Reading the interface of a minibinder against a monooxygenase

This site on a monooxygenase from Alphaproteobacteria poses a mixed chemical problem. Aromatic and aliphatic side chains lie among charged ones, so a binder has to cover a greasy surface while leaving the nearby charges either paired or in water. All structures and binding effects here come from computation, and none has been tested experimentally.

The target sequence is: MICEIVTFPAPAGANREAIVEDARHVVARWQGEKELVRKHFVWSDDRTTLKGIYFWTSRAAAEASHSEEWLQQAEKRIGTRPTIDYFDAFMIIDNAAGTVTEYPEDGADA

The starting binder, a helical protein of 93 residues, is: SNNLIKGIFLRLDIYYYYVSAKRLIKEAREGRDDEDRDRDKDREELERLLRELKRLRKLARESGVFPEEELKEIEKELKETEKELEEEIKKLK

A model of the two together, with the target as the first chain:
């Protein structure tokens, strides 16, 4: 399992309702990603930073969604290049579902 | 600076589809002589992106979240890309 965290500045002066309404515009796009297991839209406590926290079954799908070309367009349009950090999500505890899931490393040294 | 007030997720999503369309157009142009290409599958992918760009262009205006100058730029870029998609779709019919 791949955890991907995409970080960018939050819009100044926005209220929570406006941020949620904006996020609603993109729900269908993320629901269409078959390799995306979960996405959290999160806003920092000081309200300066937005993040997408993604859990993917494929690193390739994550990189296709957040390509270099997309990062260049994002920088032009929001004024800052988003940062992307990748993590090996080797275990997830989901108490709402009552599950603990362990994930093998995506092995691919050929 | 970071003076964006509205529509940051919608902006990022619009440009995801814009980049995806540009990539698919390039692939269609470069692979036109490939006899192993599934022409119906390729056409359907281009048509799906065309519908998504049209939907997003309309949503960008109807949402009211973009300053008019930025909205005009978005509409111009999407309209030009839609025309390119239409050209490639015609070549696959």
């Amino acid at each position: 399992m791949i955890c991907e965290i995409v970080t960018f500045p939050a819009p100044a002066g926005a209220n929570r309702e406006a941020i949620v309404e904006d996020a609603r515009h993109v729900v269908a796009r993320w629901q269409g990603e078959k390799e995306l297991v979960r996405k959290h839209f999160v806003w920092s406590d000081d309200r300066t930073t937005l993040k997408g926290i993604y859990f993917w079954t494929s690193r390739a799908a994550a990189e296709a969604s957040h390509s270099e070309e997309w990062l260049q367009q994002a920088e032009k349009r929001i004024g800052t290049r988003p940062t992307i950090d990748y993590f090996d999500a080797f275990m997830i505890i989901d108490n709402a579902a009552g599950t603990v899931t362990e994930y093998p490393e995506d092995g691919a040294d050929a | 600076s970071n003076n964006l007030i509205k529509g940051i997720f919608l902006r990022l999503d619009i440009y995801y589809y814009y980049v995806s369309a540009k990539r698919l157009i390039k692939e269609a142009r470069e692979g036109r002589d490939d006899e192993d290409r599934d022409r119906d599958k390729d056409r359907e992918e281009l048509e799906r992106l065309l519908r998504e760009l049209k939907r997003l262009r309309k949503l960008a205006r109807e949402s009211g979240v973009f300053p008019e100058e930025e909205l005009k730029e978005i509409e111009k870029e999407l309209k030009e890309t839609e025309k390119e998609l239409e050209e490639e779709i015609k070549k696959l019919k």

Each mutant is built on, and compared with, the best design so far. Mutations always refer to the binder.

If N2W+Y16K is introduced, binding is predicted to weaken. Loop position 2 makes no lasting contact with either side chain. In helix 1, binder Y16 rests against target R29 and S65. Lysine keeps those neighbours and adds target W30 and W70, but brings a positive charge close to that arginine. Repulsion is a plausible cause, though neither mutation is tested alone.

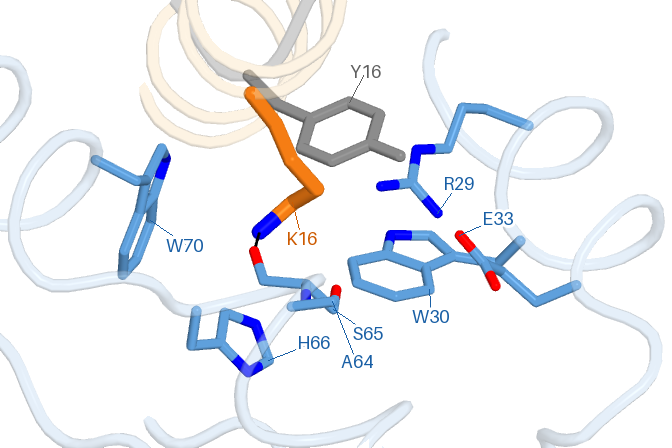
Y16K is shown near target R29, W30, S65 and W70, with the old side chain gray, the new one orange and target residues blue. Here and below, any dashes link polar atoms that lie close in one sampled model; the text follows the consensus of the predictions, so the two can differ.

The L12K mutant is expected to be far less able to bind. Binder L12, in helix 1, nestles among target F8, W70, A74 and I78, with a backbone hydrogen bond to the tryptophan. The lysine version cannot be placed reliably, probably because burying a charge among these nonpolar groups is costly.

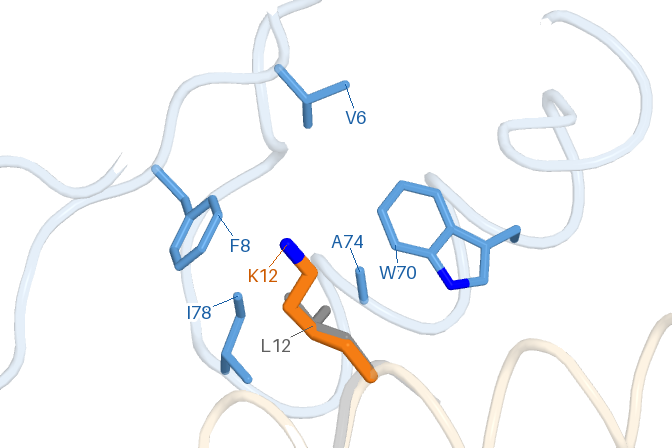
L12K is shown with target F8, W70, A74 and I78.

The predicted effect of F9L+L59I is roughly neutral. Binder F9, in helix 1, touches target F8, D22, A23, V26, F41 and L50. Leucine gives up target V26 and L50 but keeps the rest, including the backbone hydrogen bond to D22. In helix 2, either residue at position 59 meets target H25. A smaller hydrophobic side chain apparently suffices at position 9, but without a gain the starting design stays.

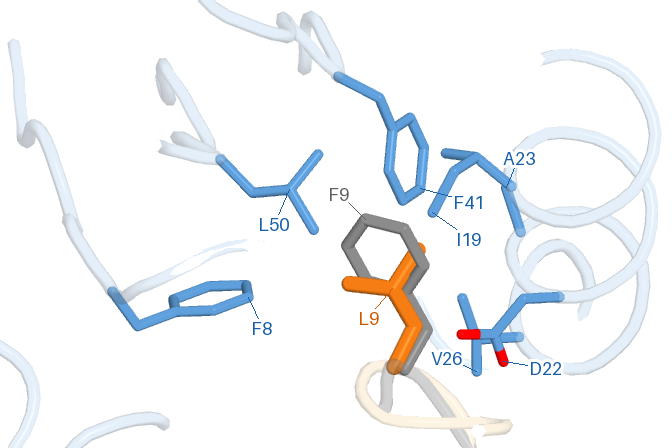
F9L is shown with target F8, D22, A23, V26, F41 and L50.

With Y17D, the computed verdict is a large impairment. Binder Y17, in helix 1, lies against target R29. Aspartate might seem a natural partner for arginine, yet no dependable bound arrangement emerges. The ring may offer a broad packing surface that a short carboxylate cannot replace.

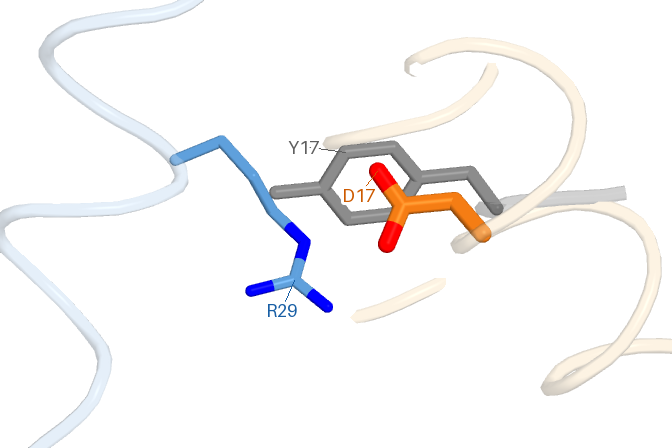
Y17D is shown beside target R29.

The L12A+Y15R mutant is predicted to bind less well. Alanine at 12 keeps target F8 and the backbone hydrogen bond, but loses packing against target W70, A74 and I78. Binder Y15, a turn along helix 1, touches target Q73 and hydrogen bonds to target R77. Arginine bonds to that glutamine instead and sits near the target arginine's like charge. Binder I8 also trades target I78 for A10, and binder F9 loses target F8. Lost packing and repulsion could both contribute.

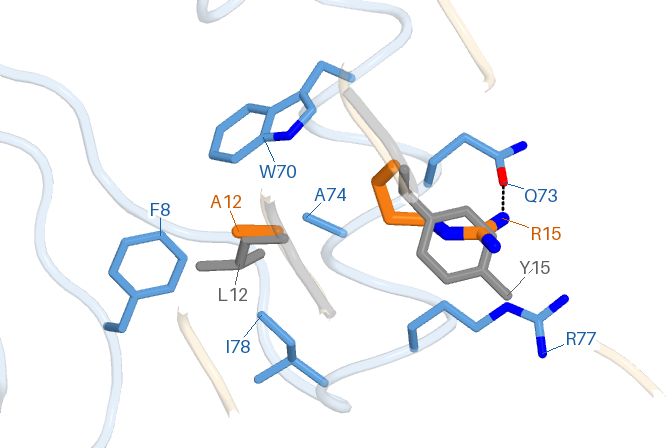
L12A+Y15R is shown with target F8, W70, Q73, A74, R77 and I78.

The modelled effect of G7Y is strongly negative. Binder G7, in the loop just before helix 1, only grazes target D22, and the tyrosine version finds no convincing position on the target. The ring may not fit, or the loop may need a backbone shape that favors glycine.

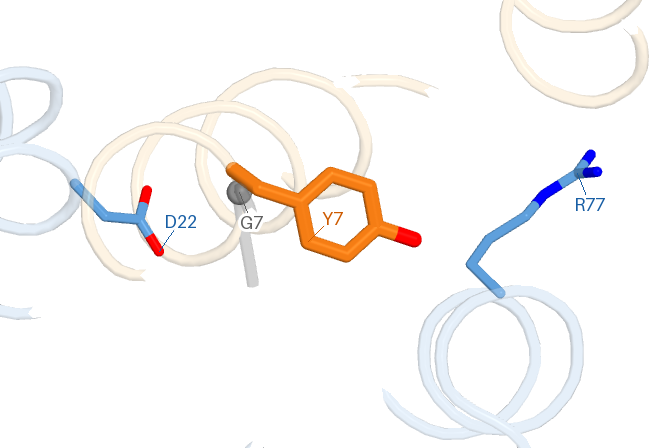
G7Y is shown with target D22 and R77, with the mutant laid onto the earlier design's pose.

Introducing L4N+V19F is predicted to impair binding severely. In the loop, binder L4 brushes target P11 and A12, whereas asparagine holds no stable contact. In helix 1, binder V19 meets target E69 and Q73, and phenylalanine adds target W70. Binder N3 also picks up target A12. These contacts do not explain so large a drop.

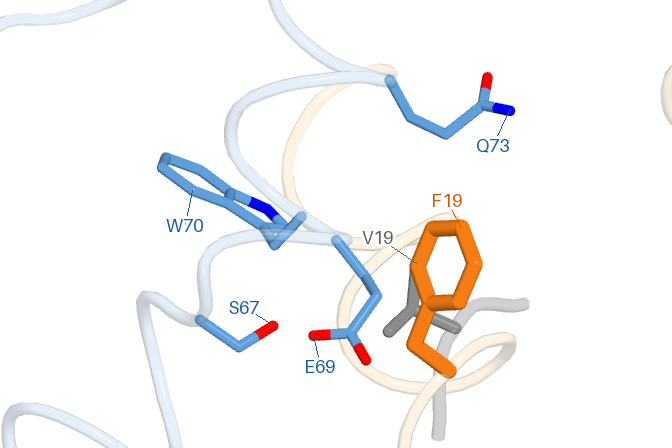
V19F is shown with target S67, E69, W70 and Q73.

The N2M mutant is expected to bind about as well as the best design so far. Methionine reaches from the loop to target I78, where asparagine has no regular partner. The added contact seems to be worth little, and the mutation is not kept.

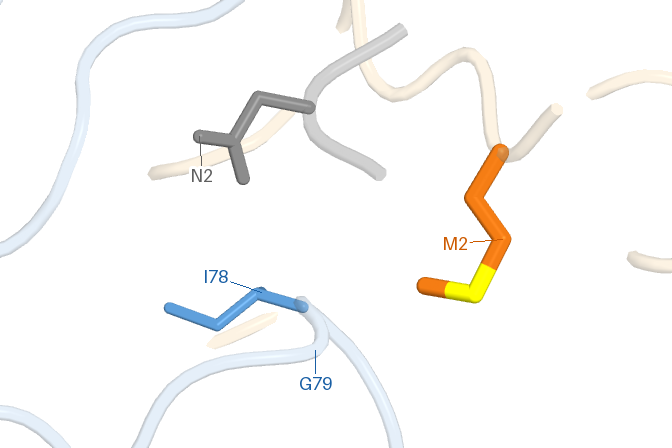
N2M is shown near target I78 and G79, with the old binder laid onto the new pose.

The computed effect of F9R+Y18T is strongly negative. These helix 1 mutations replace the ring that sits among target F8, V26, F41 and L50 and the ring that leans on target Q73. No trustworthy complex results. A charge in the hydrophobic pocket is a likely culprit, but the share due to Y18T is unknown.

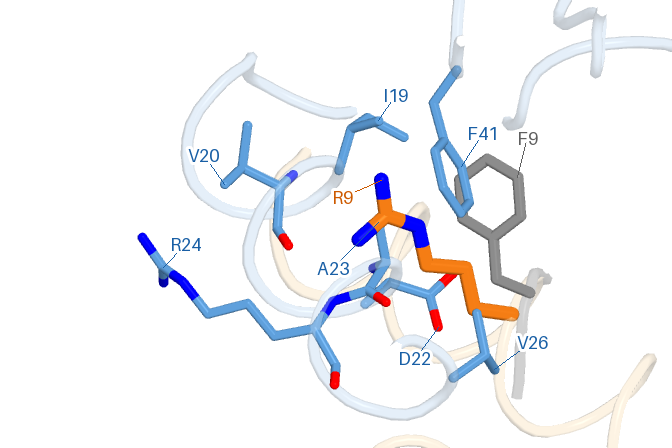
F9R is shown with target D22, A23, V26 and F41, with the mutant laid onto the earlier design's pose.

If N2S+E73D is introduced, little change in binding is predicted. Position 2 remains without a settled partner. In helix 3, binder E73 forms a salt bridge to target R77 that the shorter aspartate loses, suggesting that this pairing is dispensable. Neither mutation is carried forward.

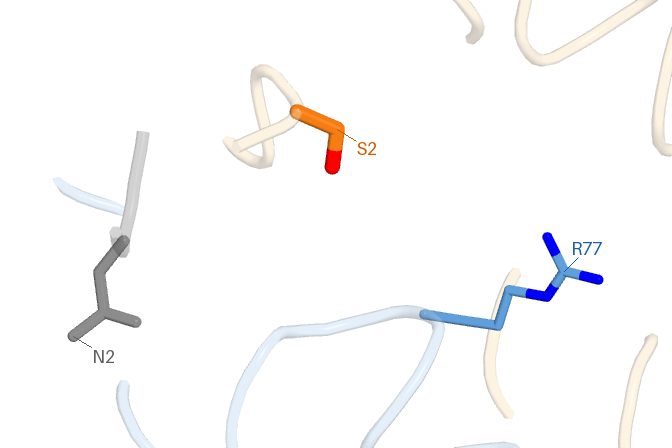
N2S is shown with target R77, with the old binder laid onto the new pose.

The D13S mutant is modelled as about equally able to bind. Binder D13, in helix 1, touches target V26 and forms a salt bridge with target R29. Serine keeps only the valine contact, and binder I8 loses target I78. Perhaps the bridge barely repays the cost of taking its charges out of water. The starting design still stands.

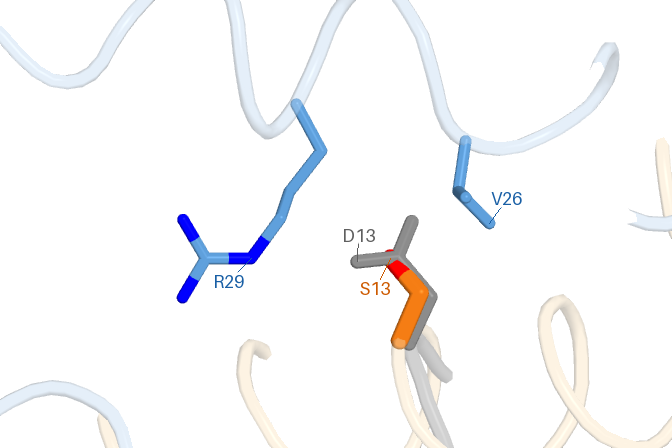
D13S is shown with target V26 and R29.

The predicted effect of I5A is positive. Binder I5, in the loop, only skims target P11, while alanine settles against target P11 and A14. The smaller side chain probably lets the loop approach more closely. This mutant becomes the best design so far.

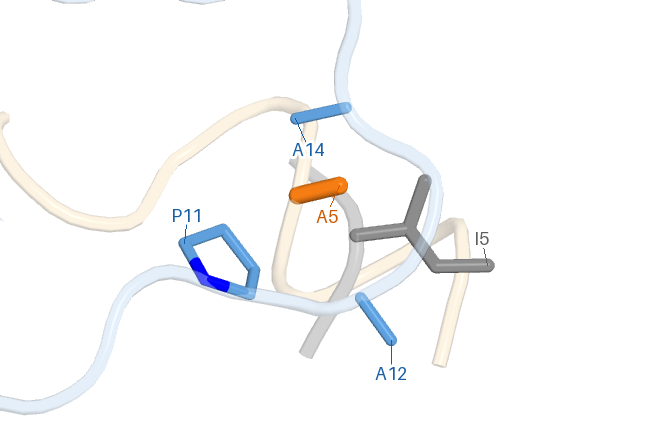
I5A is shown with target P11, A12 and A14.

Adding F9I+D13Y gives a computed verdict of much weaker binding. Isoleucine keeps the position 9 contacts except target L50. Tyrosine at 13 lies against target H25 and V26 and gives up the bridge to target R29. Binder G7 gains a backbone hydrogen bond to target D22, while binder R23 loses its bridge to target E69. Earlier mutants tolerate losing those L50 and R29 contacts on the target, so isoleucine's branching or tyrosine's bulk may be the trouble.

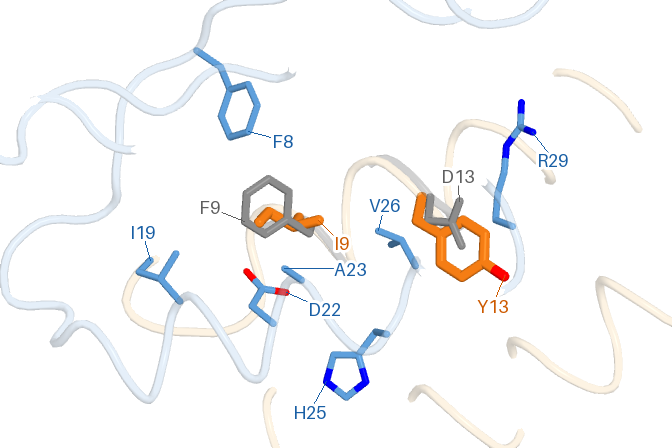
F9I+D13Y is shown with target F8, D22, H25, V26 and R29.

The Y15A mutant is expected to be better able to bind. Alanine still touches target Q73 but gives up the tyrosine's packing and hydrogen bond with target R77. Binder R11 now lies against target R77 and I78, and binder E73 loses its bridge to that arginine. Removing the ring may let these neighbours fit together better. Y15A is kept alongside I5A.

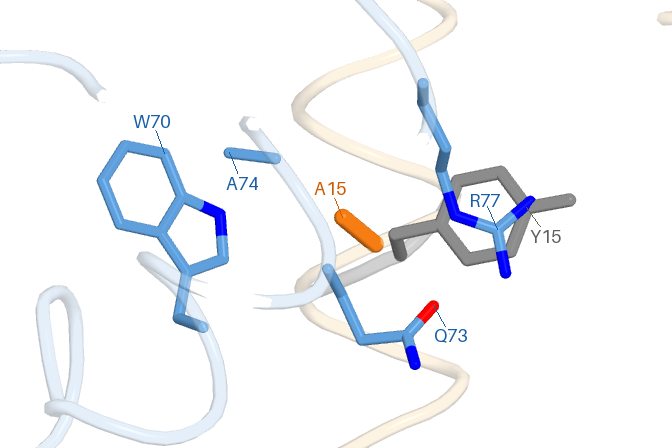
Y15A is shown with target W70, Q73, A74 and R77.

The modelled effect of L4F+R11Y is negative. Binder L4 by now rests on target I78, and phenylalanine adds target R77. In helix 1, tyrosine at 11 keeps target R77 but loses I78, while binder I8 loses target P11. The two new rings may compete for the same patch, and both are dropped.

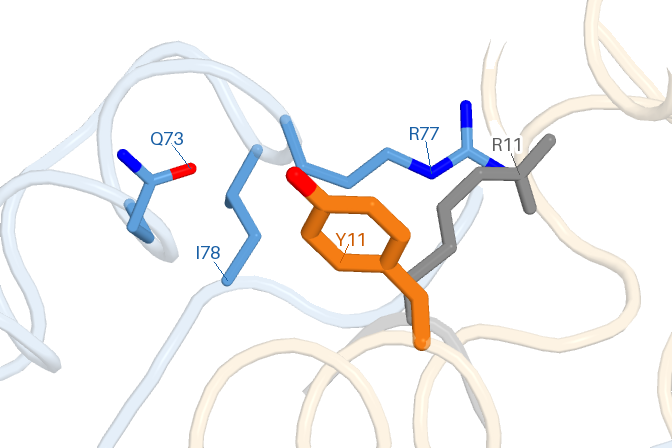
R11Y is shown with target Q73, R77 and I78.

If K6G+L46A is introduced, binding is predicted to improve. Loop position 6 has only a glancing contact with target D22 before and after, and position 46, in helix 2, has no persistent target contact either way. The contacts do not explain the gain, which might arise within the binder itself. Both mutations are kept, and neither can be credited alone.

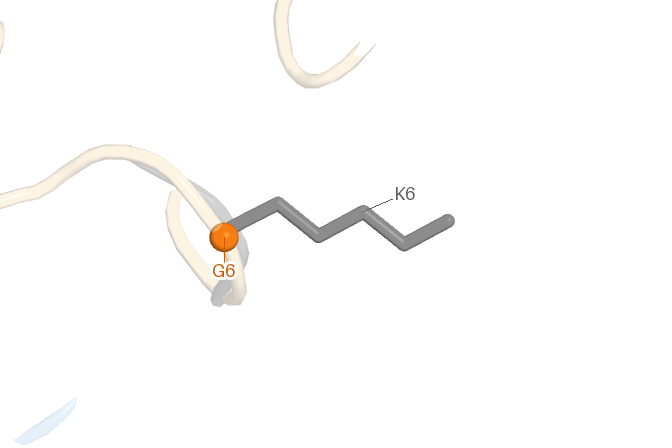
K6G is shown with no target residue close enough to be drawn.

The best design overall is I5A+K6G+Y15A+L46A, which has a confidently modelled interface and is predicted to bind far better than the start. Its sequence is: SNNLAGGIFLRLDIAYYYVSAKRLIKEAREGRDDEDRDRDKDREEAERLLRELKRLRKLARESGVFPEEELKEIEKELKETEKELEEEIKKLK

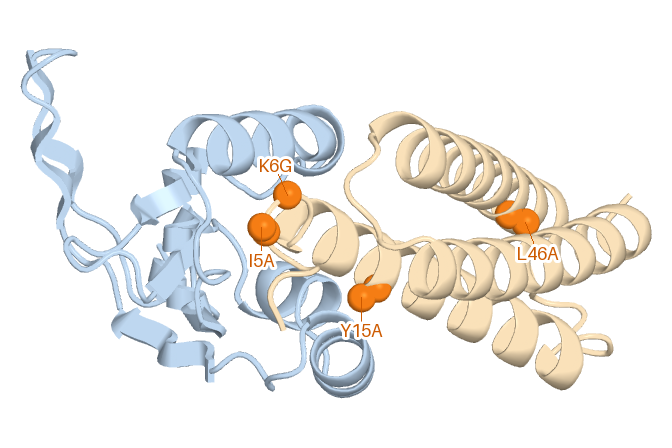
The final complex is shown with the target pale blue, the binder pale orange and the side chains that differ from the start as orange spheres.

For this target, the predictions favor a hydrophobic core on helix 1. Binder I8, F9 and L12 cover the surface around target F8, F41, W70 and I78, while the backbone of binder residues 8 to 10 hydrogen bonds to target D22. Position 9 suits phenylalanine or leucine, and position 12 suits leucine. Around them, the models favor keeping binder Y16 and Y17 against target R29, binder Y18 and V19 against target Q73, and binder R11 against target R77 and I78, although only Y17 among these is tested alone.

Small residues are favored at binder positions 5, 7 and 15, and the salt bridges from binder D13 and E73 appear individually expendable. The predictions argue against charges in the hydrophobic core, positive residues at binder positions 15 and 16, and extra rings around the edge, even when those rings add contacts.